Interviewer: The target is a STAS/SEC14 domain-containing protein from Cesiribacter.

Target sequence: MKIEVKNKLGQTYYTGFMNTARGWYEGEWNGYVNSDEVIEAVKIVMANTDQSTFTKSLNDSSKGEGSWDEANDWLGQNWIPYAVAGGLQKFAFVVSPDIFSAMSSEDLQTKIPGTGFEMRTFQHRSEAEAWLSA

Starting minibinder: MNLFGASPPTQEFFKALRRLRRKLARKAKSKEQEREVDKRMSAAVEAIVERMLLAEENGRPFDGIEDVLEDIAEPIEEFLDED

The predicted pose of the binder on its target:
């Protein structure tokens, strides 16, 4: 299963797949995204994945930019319960070098304690992969 | 940049910056304008970050946050108000 989400200009801003070799769902963000686009991509992921088959997720935003903190209320109300119900345990987030994107991910992280899974942020993808493989 | 480890005054600046960004982004009439807001704010913040870290390193609170935020906002508001 492979997901590609395109903006109105036809540019792919999110790709995702079940990384069965490594044992996690993997998503990658590319280019500028806003809150509406984050919500759209996550809706597509939720509609097209069976989260109950993986307890680990890698989210790589290192090539993404833009502020999406206005999506975080929706993510808290919709995506987090979905992930918990599907058995997610570890959510590794590779942060963007873009300050507003990084601020959005740190804001999301404040909503995670007590939900049922652990979110960690990483500067480098290799660190995120090491944590998920541990 | 590690926002979780920053001092309380630095954390307050980033909270205020986030609120300002939301305010300005709501005025944007297109995705392209919204991206331009983010670009302009990021450039302005980079120019300030070194000052903030120096003040923190010397044990001085970074004051003038409201003036700094106004200086960031004014040219972006003018951009957003252009026809």
């Amino acid at each position: 299963m492979k997901i590609e989400v395109k903006n109105k200009l036809g540019q792919t801003y999110y790709t995702g797949f079940m990384n069965t070799a490594r044992g996690w769902y993997e998503g990658e963000w590319n280019g500028y995204v806003n809150s509406d686009e984050v919500i759209e991509a996550v809706k597509i992921v939720m509609a097209n994945t069976d989260q109950s088959t993986f307890t680990k997720s890698l989210n790589d935003s290192s090539k993404g930019e833009g502020s999406w903190d206005e999506a975080n209320d929706w993510l808290g109300q919709n995506w987090i319960p979905y992930a918990v119900a599907g058995g997610l345990q570890k959510f590794a987030f590779v942060v963007s070098p873009d300050i507003f994107s990084a601020m959005s991910s740190e804001d999301l992280q404040t909503k995670i304690p007590g939900t049922g899974f652990e979110m960690r942020t990483f500067q480098h993808r290799s660190e995120a992969e090491a944590w998920l493989s541990a | 940049m590690n926002l979780f480890g920053a001092s309380p005054p630095t954390q307050e600046f980033f909270k205020a910056l986030r609120r300002l960004r939301r305010k300005l982004a709501r005025k944007a009439k297109s995705k392209e304008q919204e991206r331009e807001v983010d670009k302009r704010m990021s450039a302005a913040v980079e120019a300030i970050v070194e000052r903030m870290l120096l003040a923190e390193e010397n044990g001085r609170p970074f004051d003038g946050i409201e003036d700094v935020l106004e200086d960031i906002a004014e040219p972006i508001e003018e951009f957003l108000d252009e026809d």

Designer: All structures and binding effects discussed here are computed predictions, not experimental findings.

Interviewer: The first candidate is R21K. Arg21, in the binder's first helix, rests against target Ser67 and Phe100. Is it predicted to retain less affinity than the starting design, our template?

Designer: Yes, less, so the template stays. No reliable pose emerges, leaving the cause uncertain. Lysine keeps the charge, but arginine's flat guanidinium group may matter in this version of the interface.

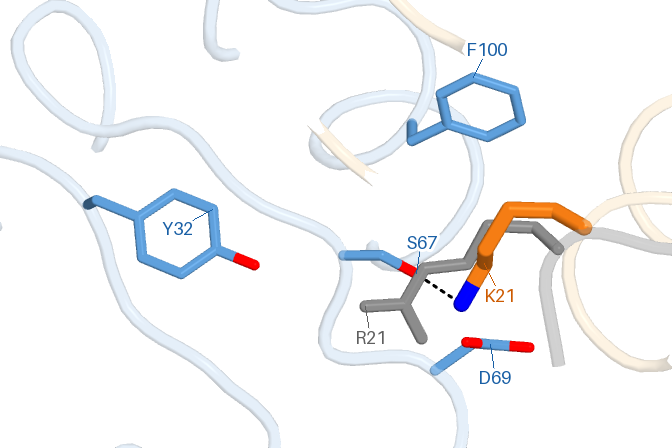
R21K near target Tyr32, Ser67, Asp69 and Phe100, with the old side chain gray, the new one orange and target residues blue. Each close-up shows one of several predicted models, with close polar atoms joined by dashes; some don't hold up in repeat predictions, and the text doesn't count them.

Interviewer: Binder Lys39, in the second helix, has no consistent target contact. Does modelled binding survive K39R intact?

Designer: Yes, intact. Arginine finds no lasting partner either, which probably explains the tie. Ties leave the template as it is.

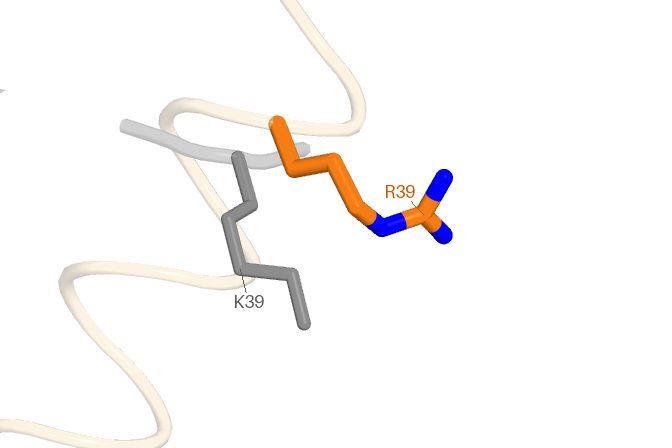
K39R, with no target residue near enough to draw.

Interviewer: Asn2, in the binder's opening loop, also lacks a regular partner. Is weaker binding predicted with N2D?

Designer: No, comparable binding is predicted. The aspartate doesn't engage the target, so its charge appears to matter little.

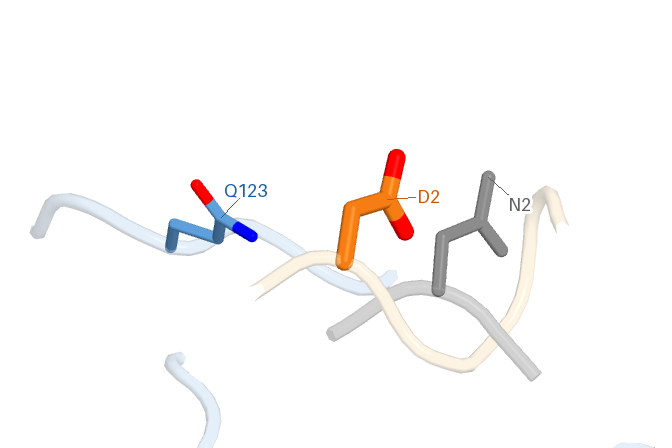
N2D with target Gln123.

Interviewer: Binder Leu3 lies against target Met103 and Glu106. Suppose L3V were present. Would we expect a poorer binder?

Designer: No, one about as good. Valine gives up that packing, while its backbone hydrogen-bonds to Glu106. The loop seems able to settle in more than one way.

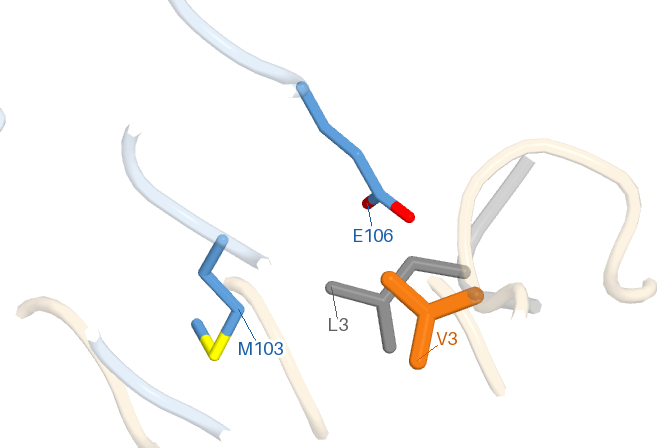
L3V beside target Met103 and Glu106.

Interviewer: Binder Met1 touches target Ile99. Does M1K strengthen or weaken the predicted complex?

Designer: Neither. Lysine makes no persistent contact, suggesting that the methionine's hydrophobic contact is worth little.

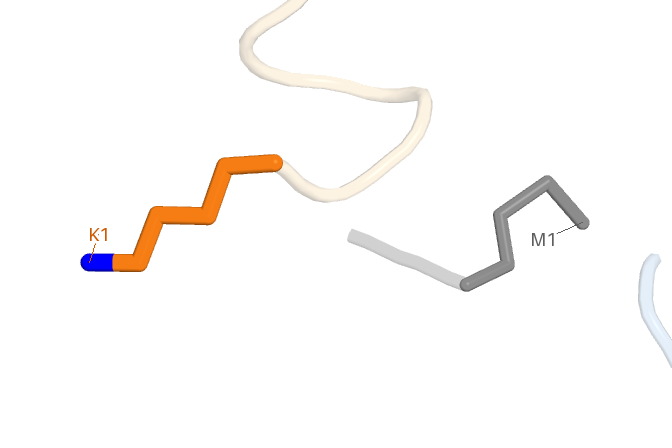
M1K, with the old binder laid onto the new pose and no target residue close enough to draw.

Interviewer: Arg26, in the binder's first helix, forms a salt bridge with target Glu70. How does R26W alter modelled recognition?

Designer: It is essentially unchanged. The bridge goes, and tryptophan establishes nothing in its place. Exposed ion pairs often contribute little because water competes for both charges, and that may apply here.

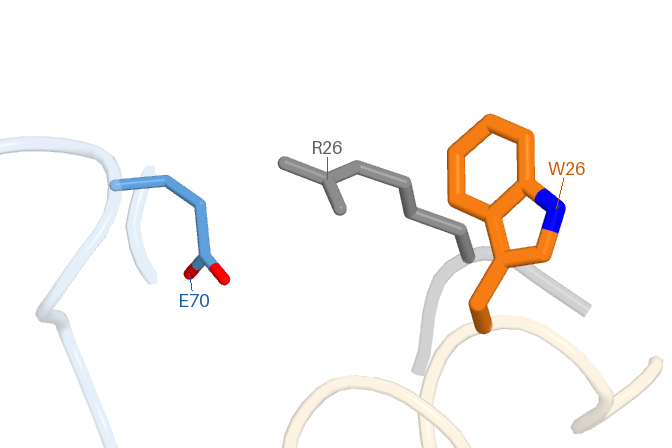
R26W near target Glu70.

Interviewer: Asp38, in the binder's second helix, packs against target Tyr32 and hydrogen-bonds to it and to the backbone of Ser67. Is D38R predicted to retain less affinity than the template?

Designer: Yes, far less, and we drop it. The candidate has no trustworthy pose to inspect. My inference is that arginine is too long for this closely surrounded site.

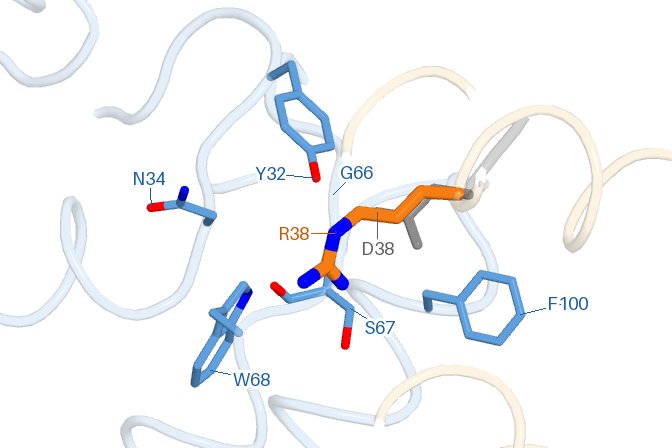
D38R laid onto the earlier design's pose, among target Tyr32, Asn34, Gly66, Ser67, Trp68 and Phe100.

Interviewer: Back to binder Met1 and its contact with target Ile99. Does predicted binding survive M1T?

Designer: Yes, intact. Threonine has no stable contact, and binder Val45 now meets Ile99. As with lysine, the methionine looks dispensable.

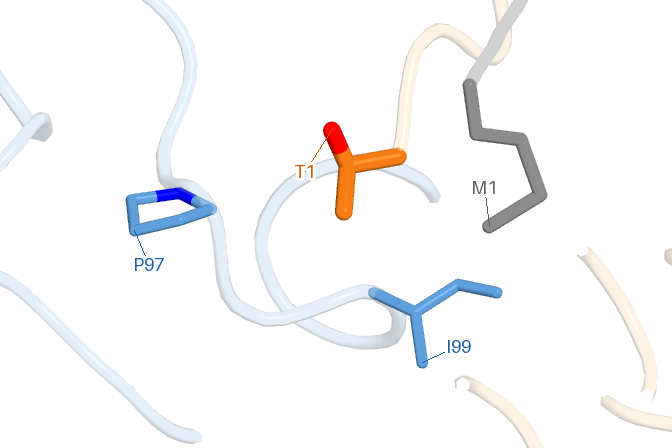
M1T near target Pro97 and Ile99.

Interviewer: Arg18, in the binder's first helix, contacts target Met103 and forms salt bridges with Asp69 and Asp107. Is R18K expected to bind the target less well than the template?

Designer: No, similar binding is expected. Lysine keeps Met103 and the Asp107 bridge but loses Asp69, so reaching both aspartates appears unnecessary.

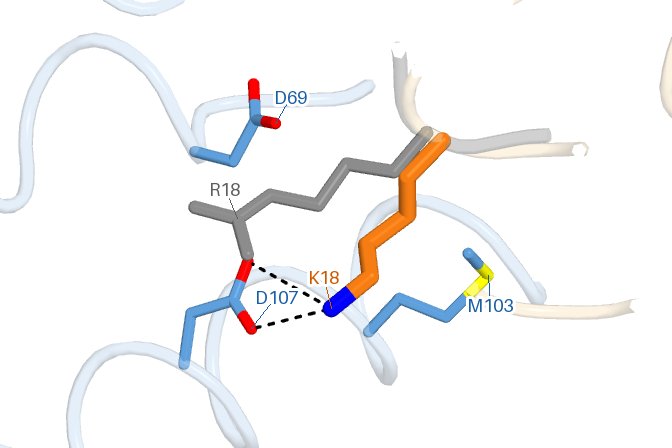
R18K with target Asp69, Met103 and Asp107.

Interviewer: Arg35, in the binder's second helix, lies on target Tyr32 and pairs with Glu65. Suppose R35I were present. Would the model give a poorer binder?

Designer: No, a better one, and it becomes the template. Isoleucine sacrifices the salt bridge but stays on Tyr32. Binder Lys31 and Glu32 now reach target Leu9, and binder Arg21 gains a hydrogen bond to Tyr32 as binder Asp38 loses one. Binder Arg18 also loses its bridge to target Asp107. A compact hydrophobic side chain probably suits the aromatic ring, though the surrounding shifts may contribute.

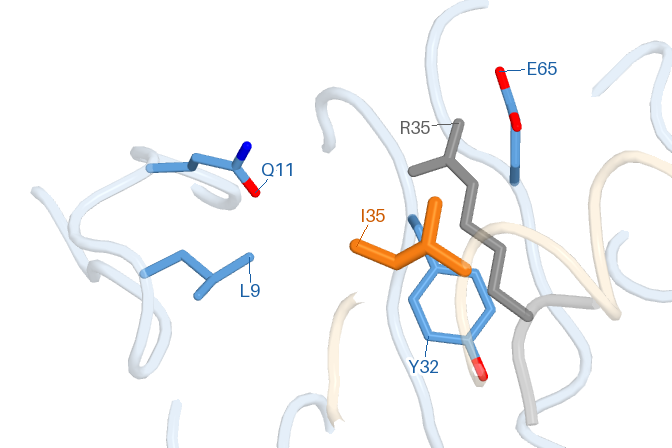
R35I among target Leu9, Gln11, Tyr32 and Glu65.

Interviewer: Lys31, in the same binder helix, now contacts target Leu9 and Tyr32 and forms a salt bridge with Glu37. Does K31N strengthen or weaken the modelled complex?

Designer: It weakens it, so lysine stays. Asparagine only grazes target Asn34. Binder Glu32 leaves Leu9 and binder Glu34 leaves Tyr32, although binder Arg18 regains its bridge to target Asp107. Lysine likely supplies both a carbon chain for packing and a charge for Glu37, and the short, neutral asparagine replaces neither.

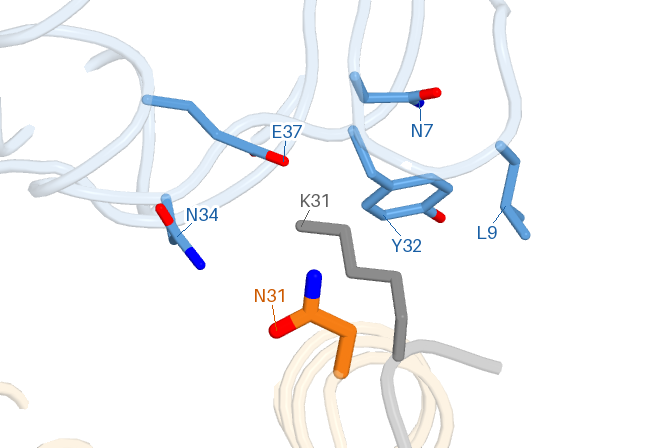
K31N near target Asn7, Leu9, Tyr32, Asn34 and Glu37.

Interviewer: In this template, binder Arg18 touches target Met103 and pairs with Asp69. How does R18I alter predicted recognition?

Designer: It stays about the same. Isoleucine retains only Met103, which suggests that the positive charge is optional here.

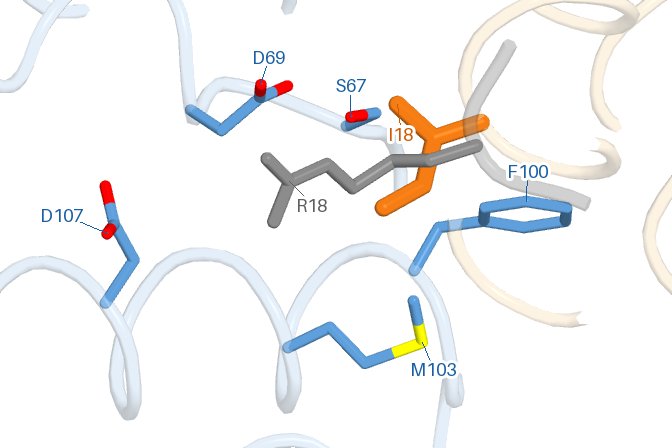
R18I with target Ser67, Asp69, Phe100, Met103 and Asp107.

Interviewer: Glu34, in the binder's second helix, rests on target Tyr32 and hydrogen-bonds to it and to Asn34. Does E34D retain less computed affinity?

Designer: No, about the same. The shorter aspartate has no dependable contact, and the binder also loses packing against target Leu9 and Met103. Binder Lys31 gains a hydrogen bond to the Tyr32 backbone, which might compensate, but the contacts don't fully explain the tie.

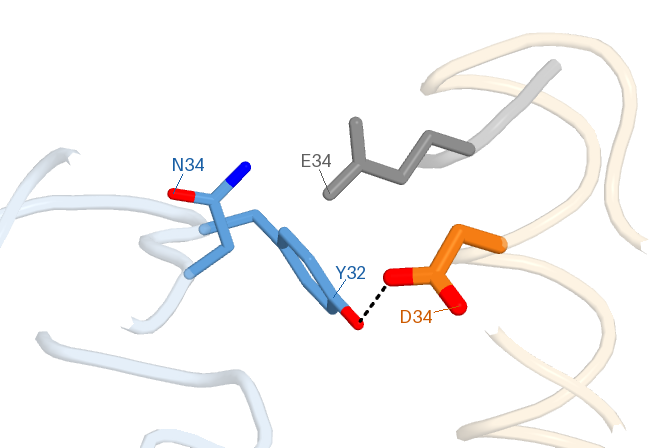
E34D beside target Tyr32 and Asn34.

Interviewer: Take that same glutamate, bonded to target Tyr32 and Asn34. Does modelled binding survive E34W?

Designer: No, it weakens, and we keep glutamate. Tryptophan lies against target Tyr32, Asn34 and Gly66 without the hydrogen bonds. Binder Arg18 and Arg22 lose target Asp69, and binder Arg21 loses its bond to Tyr32, despite new contacts from binder Arg18 to target Asp107 and binder Lys39 to Tyr32. Since aspartate sheds the glutamate's bonds harmlessly, I suspect the bulky ring nudges the binder out of position.

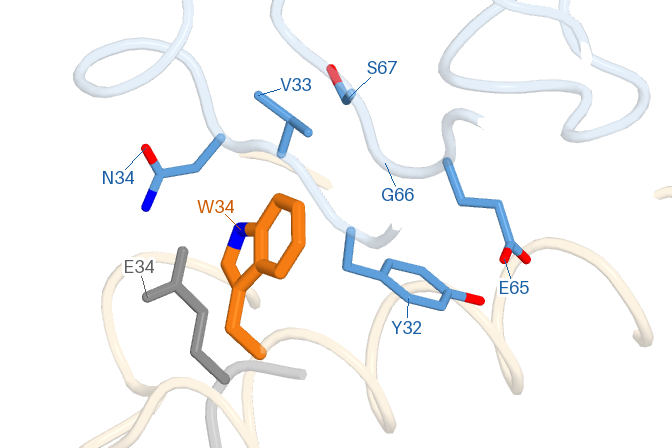
E34W among target Tyr32, Val33, Asn34, Glu65, Gly66 and Ser67.

Interviewer: Binder Arg18 still contacts target Asp69 and Met103. Is weaker binding predicted for R18K, now with R35I present?

Designer: No, comparable binding is predicted again. Lysine keeps only Met103, the likely common thread among the side chains at this position. Binder Arg21 loses its bond to target Tyr32, while binder Asp38 is no longer close to the like charge of target Glu65.

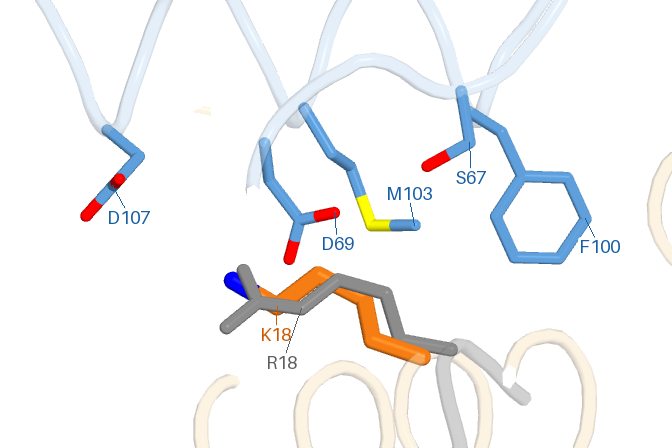
R18K in the R35I template, with target Ser67, Asp69, Phe100, Met103 and Asp107.

Interviewer: In the template, binder Asp38 touches target Tyr32 and sits near Glu65 and Asp98. Suppose D38H were present. Would we expect a poorer binder?

Designer: No, a far better one, which becomes the template. Histidine nestles against target Tyr32, Gly66 and Phe100, hydrogen-bonding to Asp98 and the Gly66 backbone. It probably relieves repulsion between acids while supplying a ring that fits and donates hydrogen bonds. Arginine also removes the negative charge yet fares badly in the starting design, so shape seems important too. The gain comes despite the binder's Arg18, Arg21 and Val45 losing interactions with target Asp69, Tyr32 and Ile99, respectively.

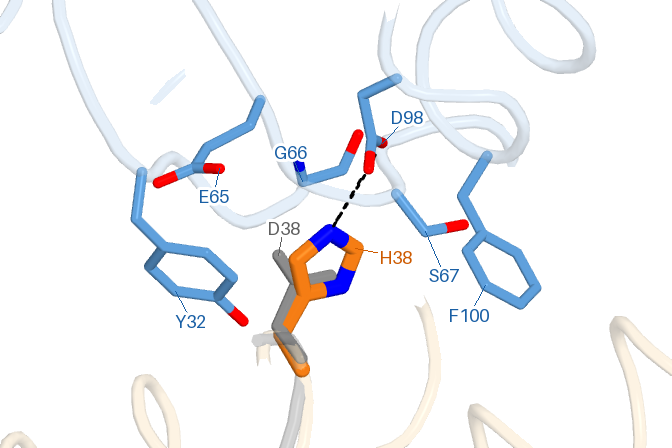
D38H among target Tyr32, Glu65, Gly66, Ser67, Asp98 and Phe100.

Interviewer: Binder Arg21 still rests on target Ser67 and Phe100. With R35I/D38H in place, does R21K strengthen or weaken the predicted complex?

Designer: Neither, so arginine stays. Lysine keeps Phe100 but leaves Ser67, and binder His38 gains a hydrogen bond to target Glu65. The same mutation hurts the starting design, so perhaps the better-anchored second helix now makes the interface less dependent on this arginine.

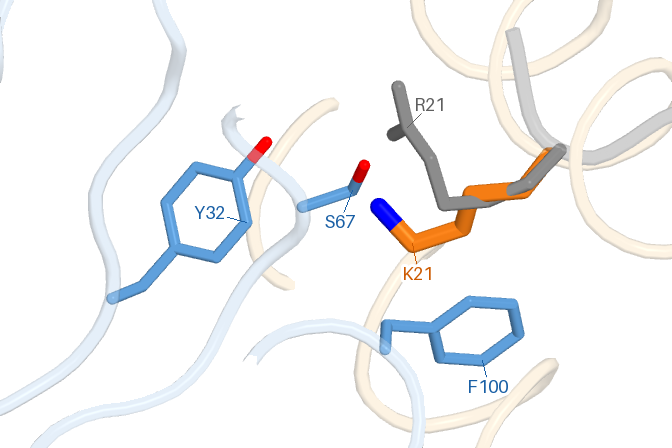
R21K in the R35I/D38H template, near target Tyr32, Ser67 and Phe100.

Interviewer: Glu32, in the binder's second helix, leans on target Leu9. How does E32D alter modelled recognition?

Designer: It hardly changes. Aspartate just brushes Leu9, and binder Leu3 and Phe4 lose interactions with target Glu106 and Asp107, respectively. These contacts appear to carry little weight.

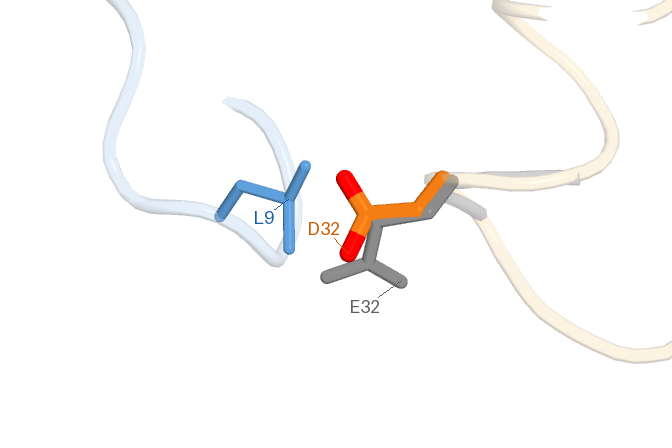
E32D beside target Leu9.

Interviewer: Val45, further along that binder helix, only skims target Ile99 and Phe100. Is V45A predicted to retain less affinity than the template?

Designer: No, it holds more, and we carry it forward. Alanine sits properly against Phe100, although binder Leu3 loses its backbone bond to target Glu106 and binder Phe4 leaves target Thr110. The smaller side chain may let the helix settle closer to the ring, and alanine also favors helices more than valine does.

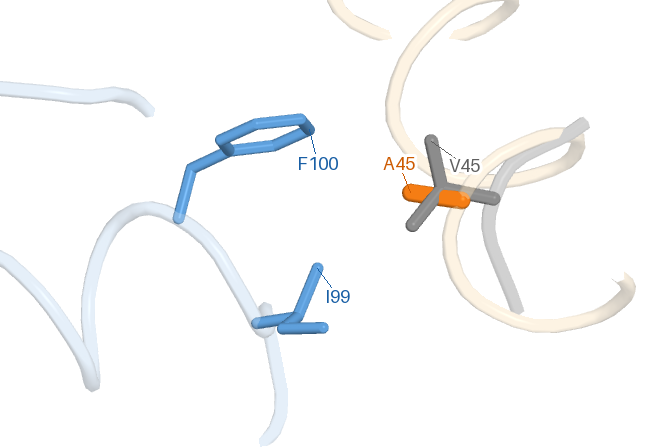
V45A near target Ile99 and Phe100.

Interviewer: Which design comes out best overall?

Designer: The one carrying R35I/D38H/V45A. It is predicted to bind far better than the start, with a confidently modelled interface.

Final sequence: MNLFGASPPTQEFFKALRRLRRKLARKAKSKEQEIEVHKRMSAAAEAIVERMLLAEENGRPFDGIEDVLEDIAEPIEEFLDED

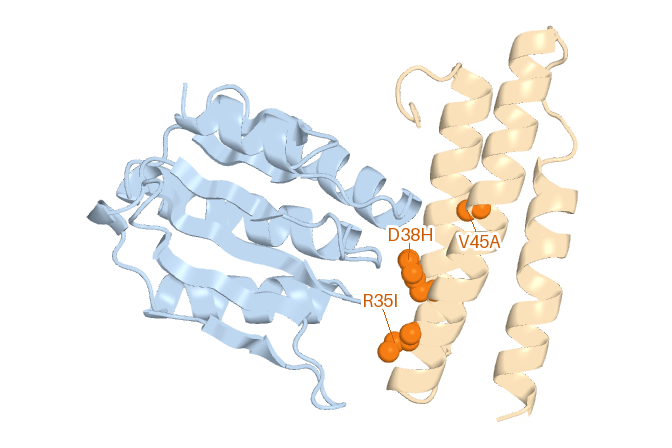
The whole final complex, with the target pale blue, the binder pale orange and side chains that differ from the start as orange spheres.

Interviewer: What does this target want from a binder?

Designer: The predictions favor a close fit around two target aromatics, Tyr32 and Phe100, mainly from the binder's second helix. Binder position 38 contacts both and does best with histidine, which also bonds to target Asp98 and the Gly66 backbone. Beside Tyr32, they favor a compact hydrophobe at binder position 35 and a long, positive side chain at 31 that reaches target Glu37. Against Phe100, they favor a small residue at binder position 45. Binder Leu17, Met41 and Ser42 also line that ring, though no candidate tests them. Arginine is the safer choice at binder position 21.

The binder's first few residues and its salt bridges from positions 18 and 26 appear to allow considerable freedom. The predictions argue against an acid or a long arginine at binder position 38, a short, neutral residue at 31 and a bulky ring at 34.